Substitutions in a minibinder directed at a Dabb family protein

The target was a Dabb family protein with the sequence: MFIHGFLFRWQPGATEEQIARAQREILAFQGVIPGLREVHVGENLADNKGDYTFAGVMIFESKEIYAGYSAHPAHQALLQWLMPLIEPIEFDLEG

The starting minibinder had the sequence: MTLEEQVERVINNYARMMANQLGVRGPERVSAETLLRFMEAFAETQGIDTTKLDKSDPNDVRLFLSKVYIAVQGLSEAEKEALGEEFRKVVAAQ

Predicted starting complex, target first:
């Protein structure tokens, strides 16, 4: 099992519609990305989150499956519009 | 936080994410200037324009490095391995 975690700090110009779109498109990877078991993404509810108001985890069957996700066209398409709006921190776990 | 500190934070954040994708340890030991030069060299191999980058503007650096990171994620496993080898040389030179 490979767990891909992320926290986003949004750029000042990011709109509520863009934030909602990001959540929808990430959730939609379920059923499109091979070997993606679970997707959990949305508002970061931690009191100590600072500016990282959006968070998620994606749980893959293996590290090899996750490697395929990195280059997957659906993921690449998301990144084209999303990356300019965010400053991410990522955390990856095996277990 | 000063603009210079903001630029360094952006560079270090992208370098850590890139290192994670490539299986490289220790990017924090490398100066932000050296990390940015490494990422610019890679950007050139990918056809990403480096000539208009305002290195004093955190937003310009962030937008540039977002394109670099997208390109890294799109690499084949063999391409990631090769780039990782180059990145490890940069870290080892510290």
């Amino acid at each position: 099992m490979f767990i891909h975690g992320f926290l986003f700090r949004w750029q000042p110009g990011a709109t509520e519609e863009q934030i909602a779109r990001a959540q929808r498109e990430i959730l939609a990877f379920q059923g499109v990305i091979p070997g993606l078991r679970e997707v959990h993404v949305g508002e970061n509810l931690a009191d100590n989150k600072g500016d990282y108001t959006f968070a998620g985890v994606m749980i893959f069957e293996s590290k090899e499956i996750y490697a395929g996700y990195s280059a997957h066209p659906a993921h690449q398409a998301l990144l084209q519009w999303l990356m300019p709006l965010i400053e991410p921190i990522e955390f990856d776990l095996e277990g | 936080m000063t603009l210079e500190e903001q630029v360094e934070r952006v560079i270090n954040n992208y370098a850590r994410m890139m290192a994670n994708q490539l299986g490289v340890r220790g990017p924090e030991r490398v100066s932000a200037e050296t990390l940015l030069r490494f990422m610019e060299a890679f950007a050139e191999t990918q056809g990403i324009d480096t000539t208009k980058l305002d290195k004093s503007d955190p937003n310009d650096v962030r937008l540039f490095l977002s394109k670099v990171y997208i390109a890294v994620q799109g690499l084949s496993e063999a391409e990631k391995e090769a780039l990782g080898e180059e990145f490890r040389k940069v870290v080892a030179a510290q």

All structures and outcomes were computed rather than measured, each effect coming from a comparison of predicted interfaces.

1. Ile70Arg, in helix 3 of the binder, amounted to a large downgrade in predicted binding from the starting design. Ile70 had rested against the target's Leu79, Gln80 and Met83, with a backbone hydrogen bond to its Gln76. With arginine, the binder could not be placed reliably on the target, probably because a long, charged side chain suited this largely nonpolar patch poorly. Isoleucine was retained.

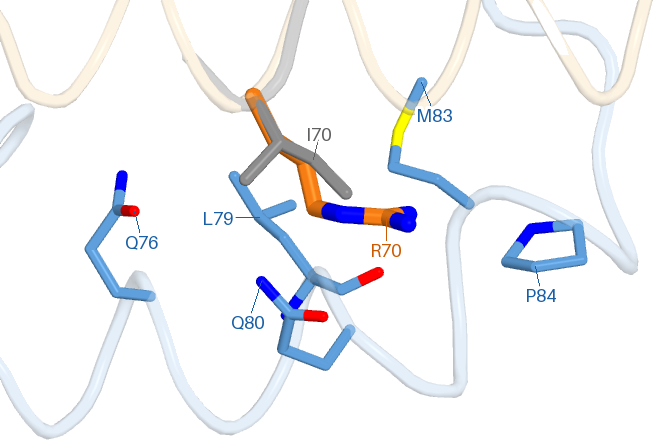
Ile70Arg is laid onto the earlier pose, with the old side chain gray, the new one orange, and target residues including Leu79, Gln80 and Met83 blue. Here and below, any dashes link polar atoms that lie close in one sampled model; the text goes by what most predictions agree on, which may be fewer bonds.

2. With Glu77Leu, in helix 4, predicted binding went up. The glutamate had lain against the target's Ala67, whereas the leucine made no persistent contact, so no new interaction explained the gain. Removing a carboxylate from beside a nonpolar residue may have helped. This became the best design so far, and Leu77 was carried forward.

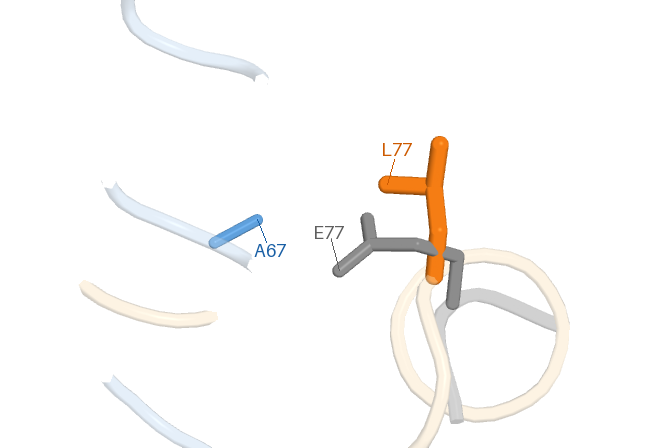
Glu77Leu is shown with the target's Ala67.

3. Asn20Tyr, Ile70Trp and Lys80Thr, in helices 1, 3 and 4, were together predicted to bind far more loosely than the best design so far. Asn20 had only grazed the target's Glu90 and Asp92, and Lys80 its Ser70, while Ile70 had been well packed. No dependable binding mode emerged, and the set was dropped. Crowding by the bulky indole was a plausible cause, although the three effects were not separated.

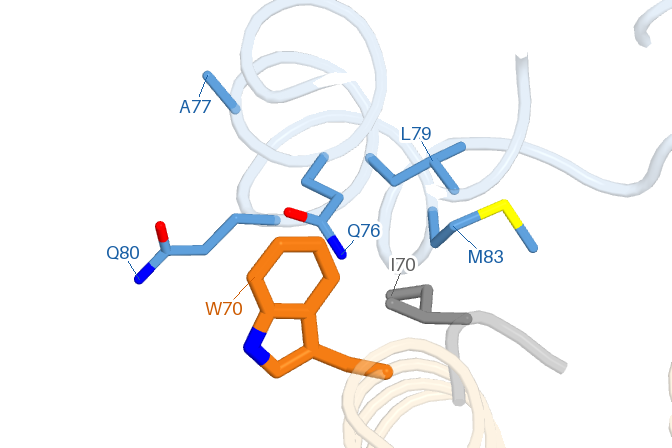
Ile70Trp is shown with the target's Gln76, Leu79, Gln80 and Met83.

4. Arg9His, in helix 1, could be called neutral for predicted binding. The binder's arginine had stood near the like charge of the target's own Arg9, and the histidine instead formed a hydrogen bond to the target's Glu87. The exchange looked chemically favorable but brought no clear advantage, and it was not kept.

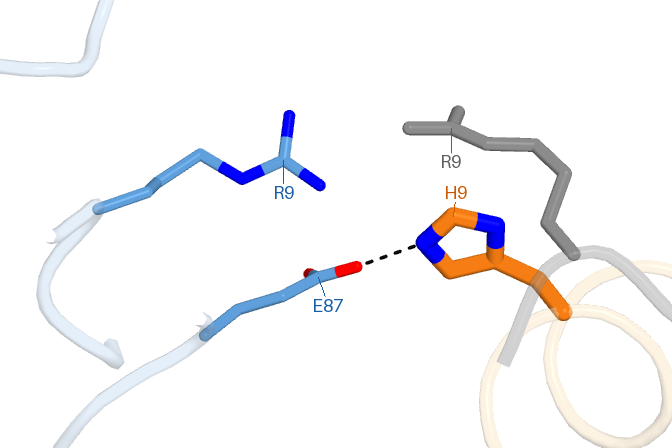
The binder's Arg9His is shown with the target's Arg9 and Glu87.

5. After Tyr14Trp, in helix 1, computed affinity held. Both rings leaned on the target's Met83, suggesting that either aromatic residue could cover its nonpolar side chain. The binder's Gln73 also gained a hydrogen bond to the target's Ser70 and contact with its Leu79, without net benefit. Tyrosine stayed.

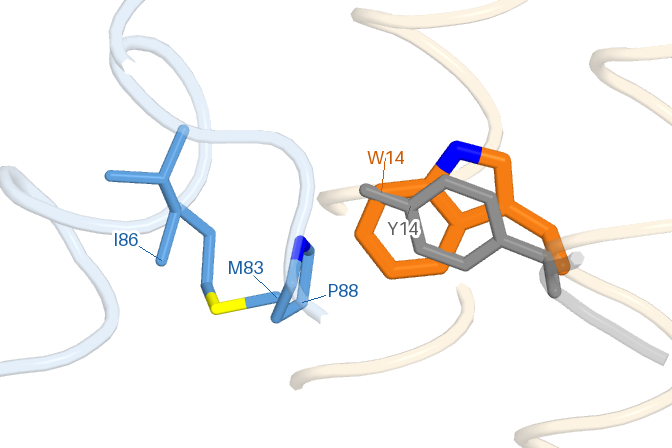
Tyr14Trp is shown with the target's Met83, Ile86 and Pro88.

6. The Asn20Arg variant's modelled grip was about as tight as before. Asparagine had scarcely reached from helix 1 to the target's Glu90 and Asp92, whereas arginine lay against both and formed salt bridges with them. Surface ion pairs often repay little more than the cost of displacing water and ordering a long side chain, which may have applied here. The substitution was not adopted.

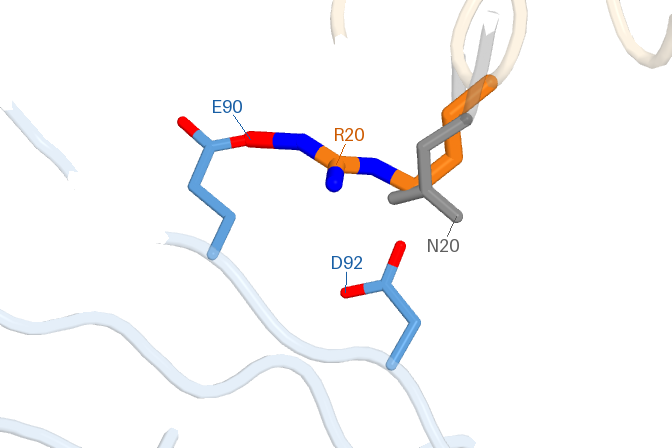
Asn20Arg is shown with the target's Glu90 and Asp92.

7. Met17Gln, in helix 1, was best regarded as a neutral substitution for predicted binding. Methionine had covered the target's Pro88. Glutamine hydrogen-bonded to the target backbone at Pro88 and Glu90 and lay against Ile89 and Glu90, while the binder's Tyr69 and Gln73 gained contacts. Polar bonding to the strand apparently substituted for nonpolar packing without surpassing it, and Met17 remained.

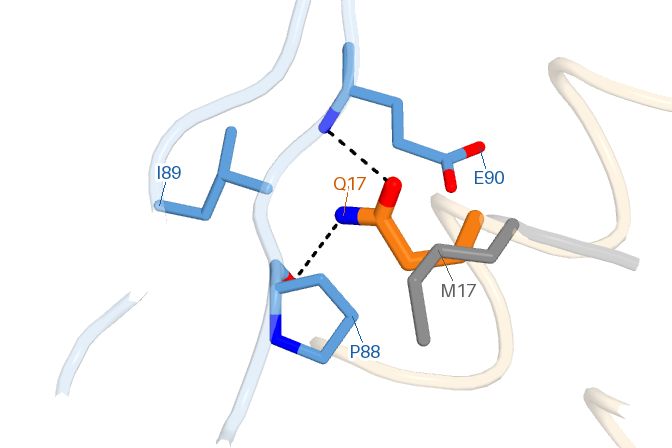
Met17Gln is shown with the target's Pro88, Ile89 and Glu90.

8. With Val10Asn and Met17Val in helix 1 and Ile70Leu in helix 3, predicted binding went down. Val10 had made no lasting contact, and Asn10 merely brushed the target's Glu87. The short Val17 hardly reached the target's Pro88, and Leu70 kept only Leu79 among isoleucine's partners. Reduced packing probably outweighed new hydrogen bonds from the binder's Gln21 and Gln73, but no single substitution could be blamed. None was kept.

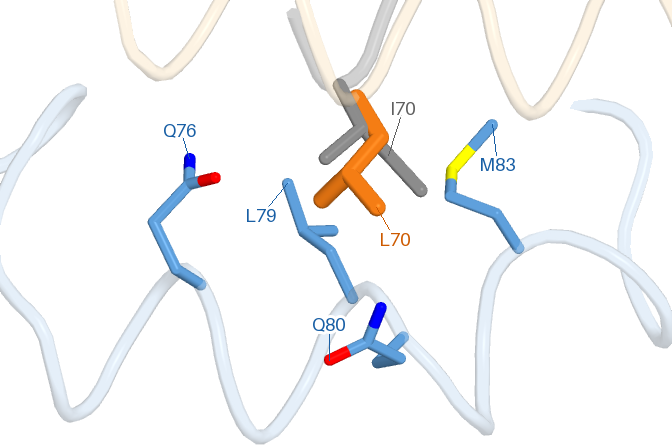
Ile70Leu is shown with the target's Gln76, Leu79, Gln80 and Met83.

9. Gly74Gln, in helix 3, was expected to bind more loosely than the best design so far. Glycine had made only glancing contact with the target's Ser70, Ala71 and Gln76. Glutamine pressed against Gln76 and hydrogen-bonded to it, so the contacts alone did not explain the loss. Glycine, which was retained, may have allowed a closer approach to the target's helices.

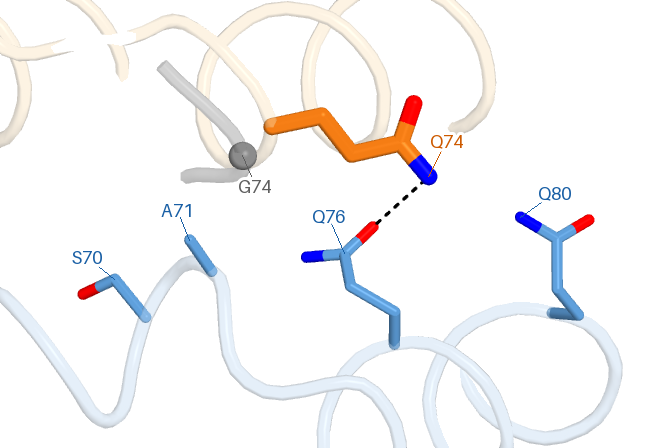
Gly74Gln is shown with the target's Ser70, Ala71, Gln76 and Gln80.

10. Gly74Leu counted as a heavy loss for predicted binding. Where glycine had skimmed the target's helical surface, leucine left the binder without a convincing placement, and it was discarded. Since a polar and a nonpolar replacement had both fared worse, limited room was the likeliest constraint at this position.

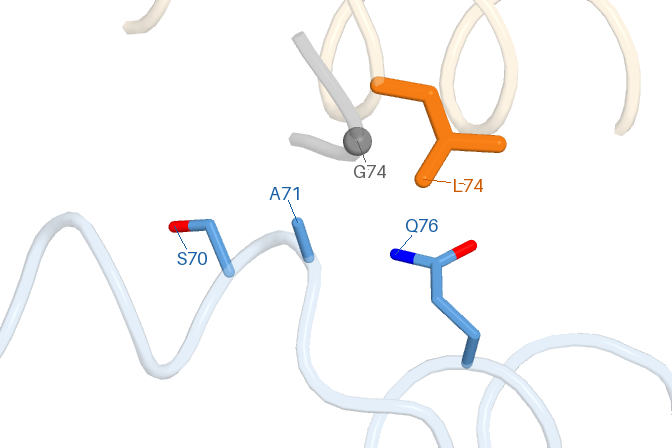
Gly74Leu is shown with the target's Ser70, Ala71 and Gln76.

11. As a result of Arg9Glu and Met17Trp in helix 1 and Arg62His in helix 3, computed affinity decreased. Glu9 removed the like-charge pairing but scarcely met the target's Arg9, and Trp17 engaged the target's Glu90 in place of Pro88. His62 hydrogen-bonded to the target backbone at Met83 and Pro84 but lacked arginine's packing against Gln11 and Glu87. Added contacts from the binder's Tyr69 and Gln73 did not compensate. The loss could not be assigned to one substitution, and all three were dropped.

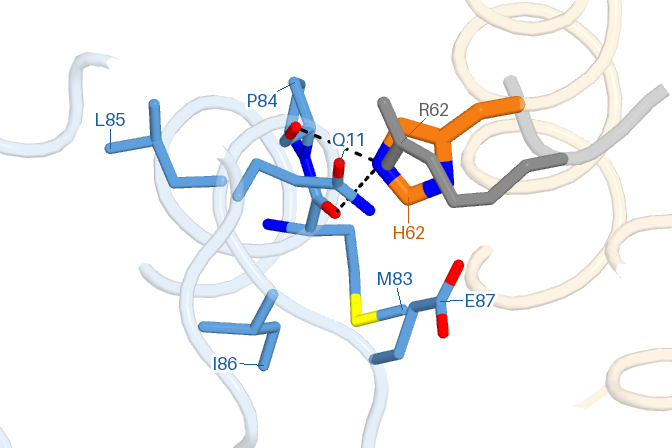
Arg62His is shown with the target's Gln11, Met83, Pro84 and Glu87.

12. The Tyr69Arg variant's modelled grip was far looser than before. From helix 3, tyrosine had laid its ring on the target's Met83 and hydrogen-bonded to its Glu90. Arginine gave no trustworthy bound arrangement and was rejected. Its broad guanidinium group may have fitted badly, despite the nearby negative charge.

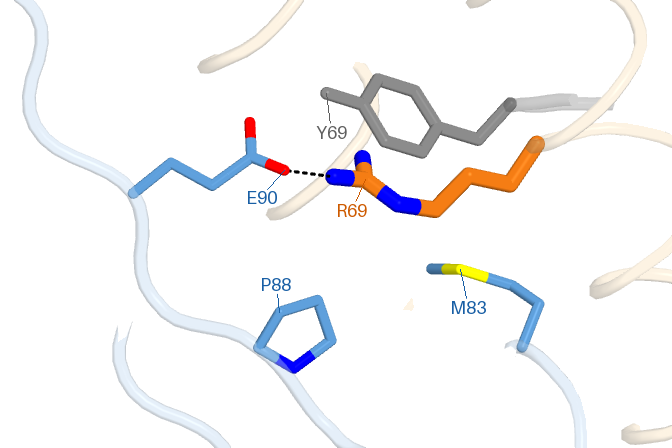
Tyr69Arg is shown with the target's Met83, Pro88 and Glu90.

13. Gln73Lys, in helix 3, amounted to a neutral change in predicted binding. Glutamine had lightly touched the target's Ser70, Ala71, His75, Gln76 and Leu79. Lysine formed a salt bridge with the target's Glu90, and its backbone hydrogen-bonded to Ser70 and Ala71. As in design 6, an added ion pair did not ensure a gain, and Gln73 stayed.

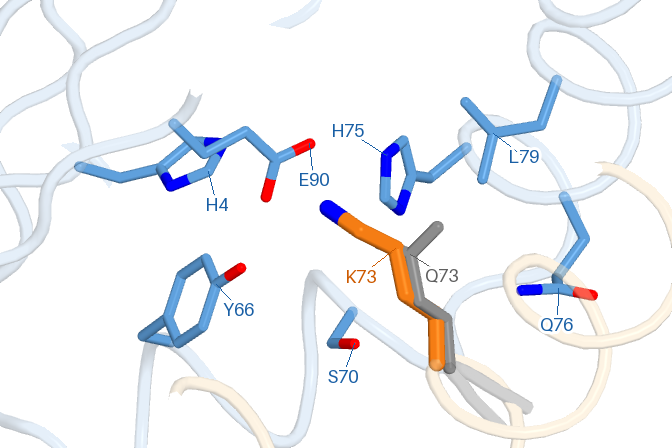
Gln73Lys is shown with target residues including Ser70, Leu79 and Glu90.

14. With Tyr69Lys, predicted binding went up sharply. Lysine preserved the contact with the target's Met83 and replaced the hydrogen bond to Glu90 with a salt bridge. Elsewhere, the binder's Asn13 and Tyr14 gained contacts with the target's Glu87, and Arg62 bonded to the target backbone at Ile86. Given the result with arginine, charge alone was an insufficient explanation, and lysine's slimmer tip probably mattered. This design, carrying Lys69 and Leu77, became the best so far.

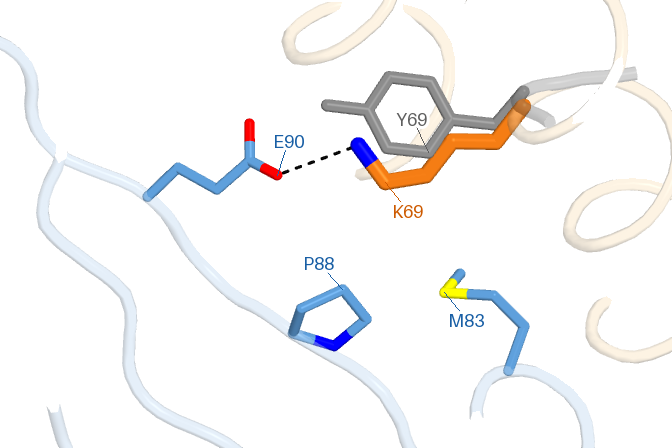
Tyr69Lys is shown with the target's Met83, Pro88 and Glu90.

15. Asn13Met, in helix 1, was predicted to bind far more loosely than the best design so far. Asparagine had hydrogen-bonded to the target's Glu87 and to its backbone at Pro88. With methionine, no well-defined complex was obtained, suggesting that the Lys69 design relied on those bonds to position helix 1. The variant was set aside.

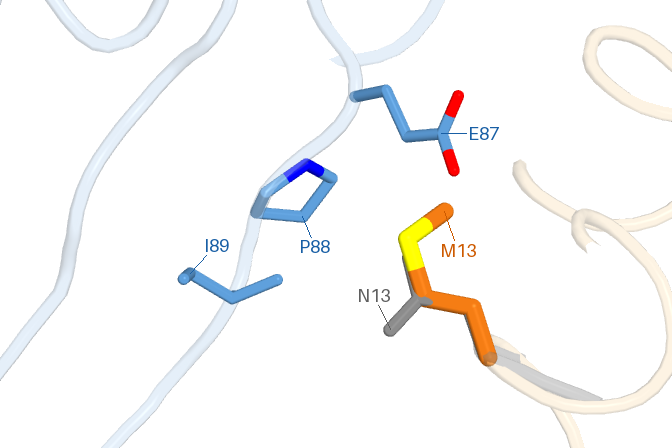
Asn13Met is laid onto the earlier pose beside the target's Glu87, Pro88 and Ile89.

16. Gln73Met could be called a loss for predicted binding. Glutamine had rested on the target's Ser70, with a main-chain hydrogen bond to Ala71. Methionine kept that bond, added one from its backbone to Ser70, and reached Leu79. However, the binder's Arg9 and Tyr14 lost their hold on the target's Glu87, and Asn13 lost its bond to the target's Pro88. The local gain seemed to come at the expense of helix 1, and glutamine was retained.

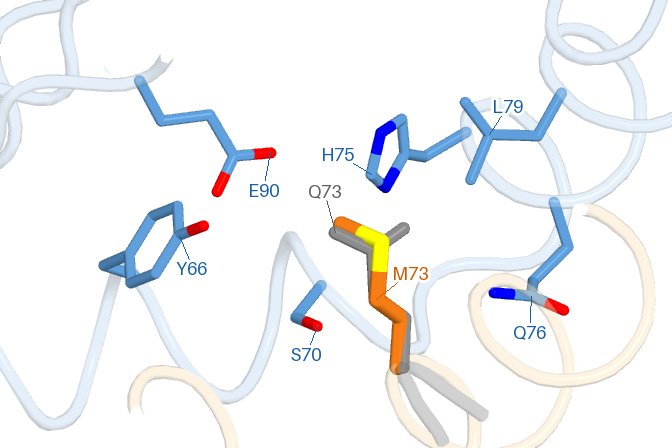
Gln73Met is shown with target residues including Ser70, Leu79 and Glu90.

17. As a result of Arg9His, now made alongside Lys69, computed affinity decreased greatly. In this background the binder's arginine had formed a salt bridge with the target's Glu87, despite the target's Arg9 nearby. Histidine hardly reached either residue, and the binder's Tyr14 also lost contact with Glu87. A substitution that had been neutral in design 4 was thus costly here, perhaps because it now removed an ion pair without supplying a hydrogen bond. Design 14 remained the best so far.

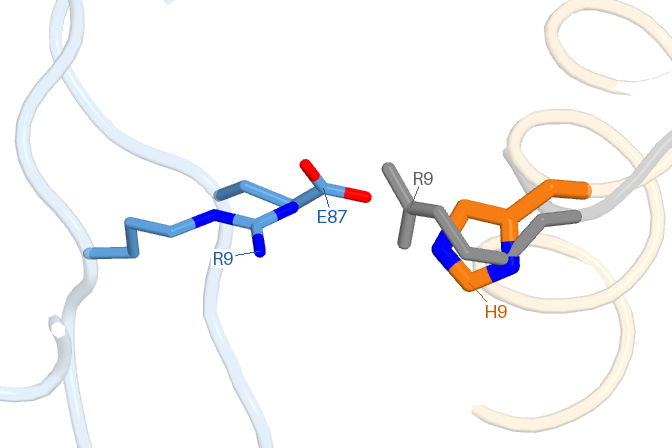
The binder's Arg9His is shown beside the target's Arg9 and Glu87.

18. With Arg9His, Asn13Met and the reversion Lys69Tyr combined, the modelled grip was tighter than that of the best design so far. His9 and Met13 both settled against the target's Glu87, and His9 hydrogen-bonded to it, replacing the former salt bridge and asparagine bonds. Tyr69 kept the contact with the target's Met83 but gave up the ion pair with Glu90. The binder's Tyr14 shifted from Glu87 to Met83, its Met17 left Glu90, and its Arg62 exchanged a backbone bond at Pro84 for packing on Pro84 and Glu87. Two substitutions that had each been damaging beside Lys69 thus appeared to support a different arrangement beside Tyr69. Design 4 differed from this one only in having Asn13, which implied that Met13 helped in this setting. All three substitutions were kept.

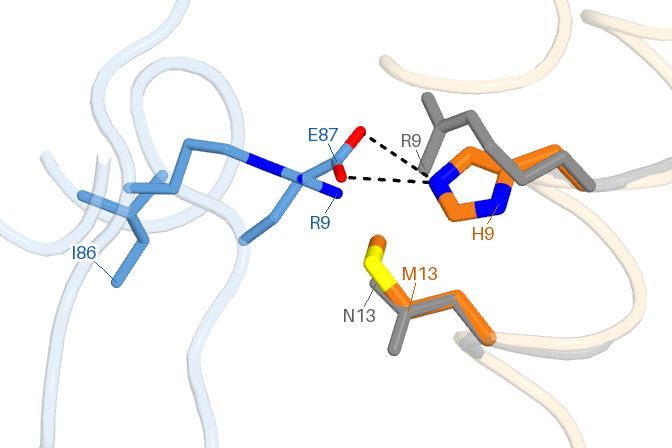
Arg9His and Asn13Met are shown with the target's Arg9, Ile86 and Glu87, the old binder being laid onto the new pose.

Design 18 was the best overall. It differed from the start by Arg9His, Asn13Met and Glu77Leu, and was predicted to bind far better, through a confidently modelled interface. Its sequence was: MTLEEQVEHVINMYARMMANQLGVRGPERVSAETLLRFMEAFAETQGIDTTKLDKSDPNDVRLFLSKVYIAVQGLSLAEKEALGEEFRKVVAAQ

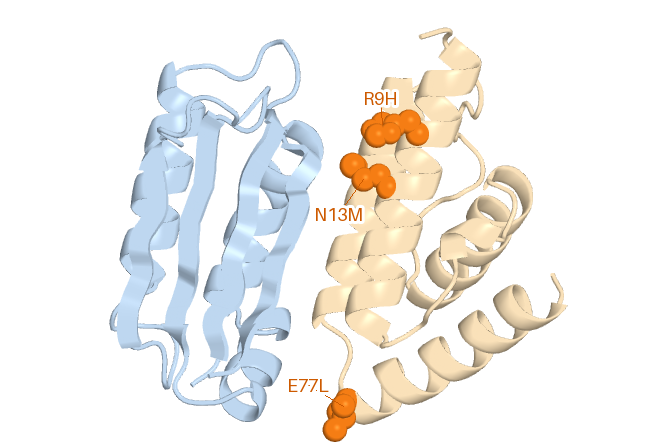
The final complex is shown with the target pale blue, the binder pale orange, and side chains that differ from the start as orange spheres.

The predictions favored a binder that covered the target's Leu79, Met83, Pro84 and Pro88 with closely fitting, mostly nonpolar side chains. On the binder, this meant isoleucine at 70, an aromatic ring at 14 and methionine or glutamine at 17, supported by Leu63 and Ser66. Arg62 reached the target's Gln11, Pro84 and Glu87. Glutamine or lysine served at binder position 73, glycine was preferred at 74, and leucine surpassed glutamate at 77.

Binder positions 9, 13 and 69 were best chosen as a set. Arg9, Asn13 and Lys69 met the target's Glu87 and Glu90 through polar bonds, while His9, Met13 and Tyr69 relied more on packing and were predicted to bind better still. The predictions argued against changing only position 9 or 13 beside Lys69, against arginine at 69 or 70, methionine at 73 and added bulk at 74, and gave no clear reward for extra salt bridges from 20 or 73.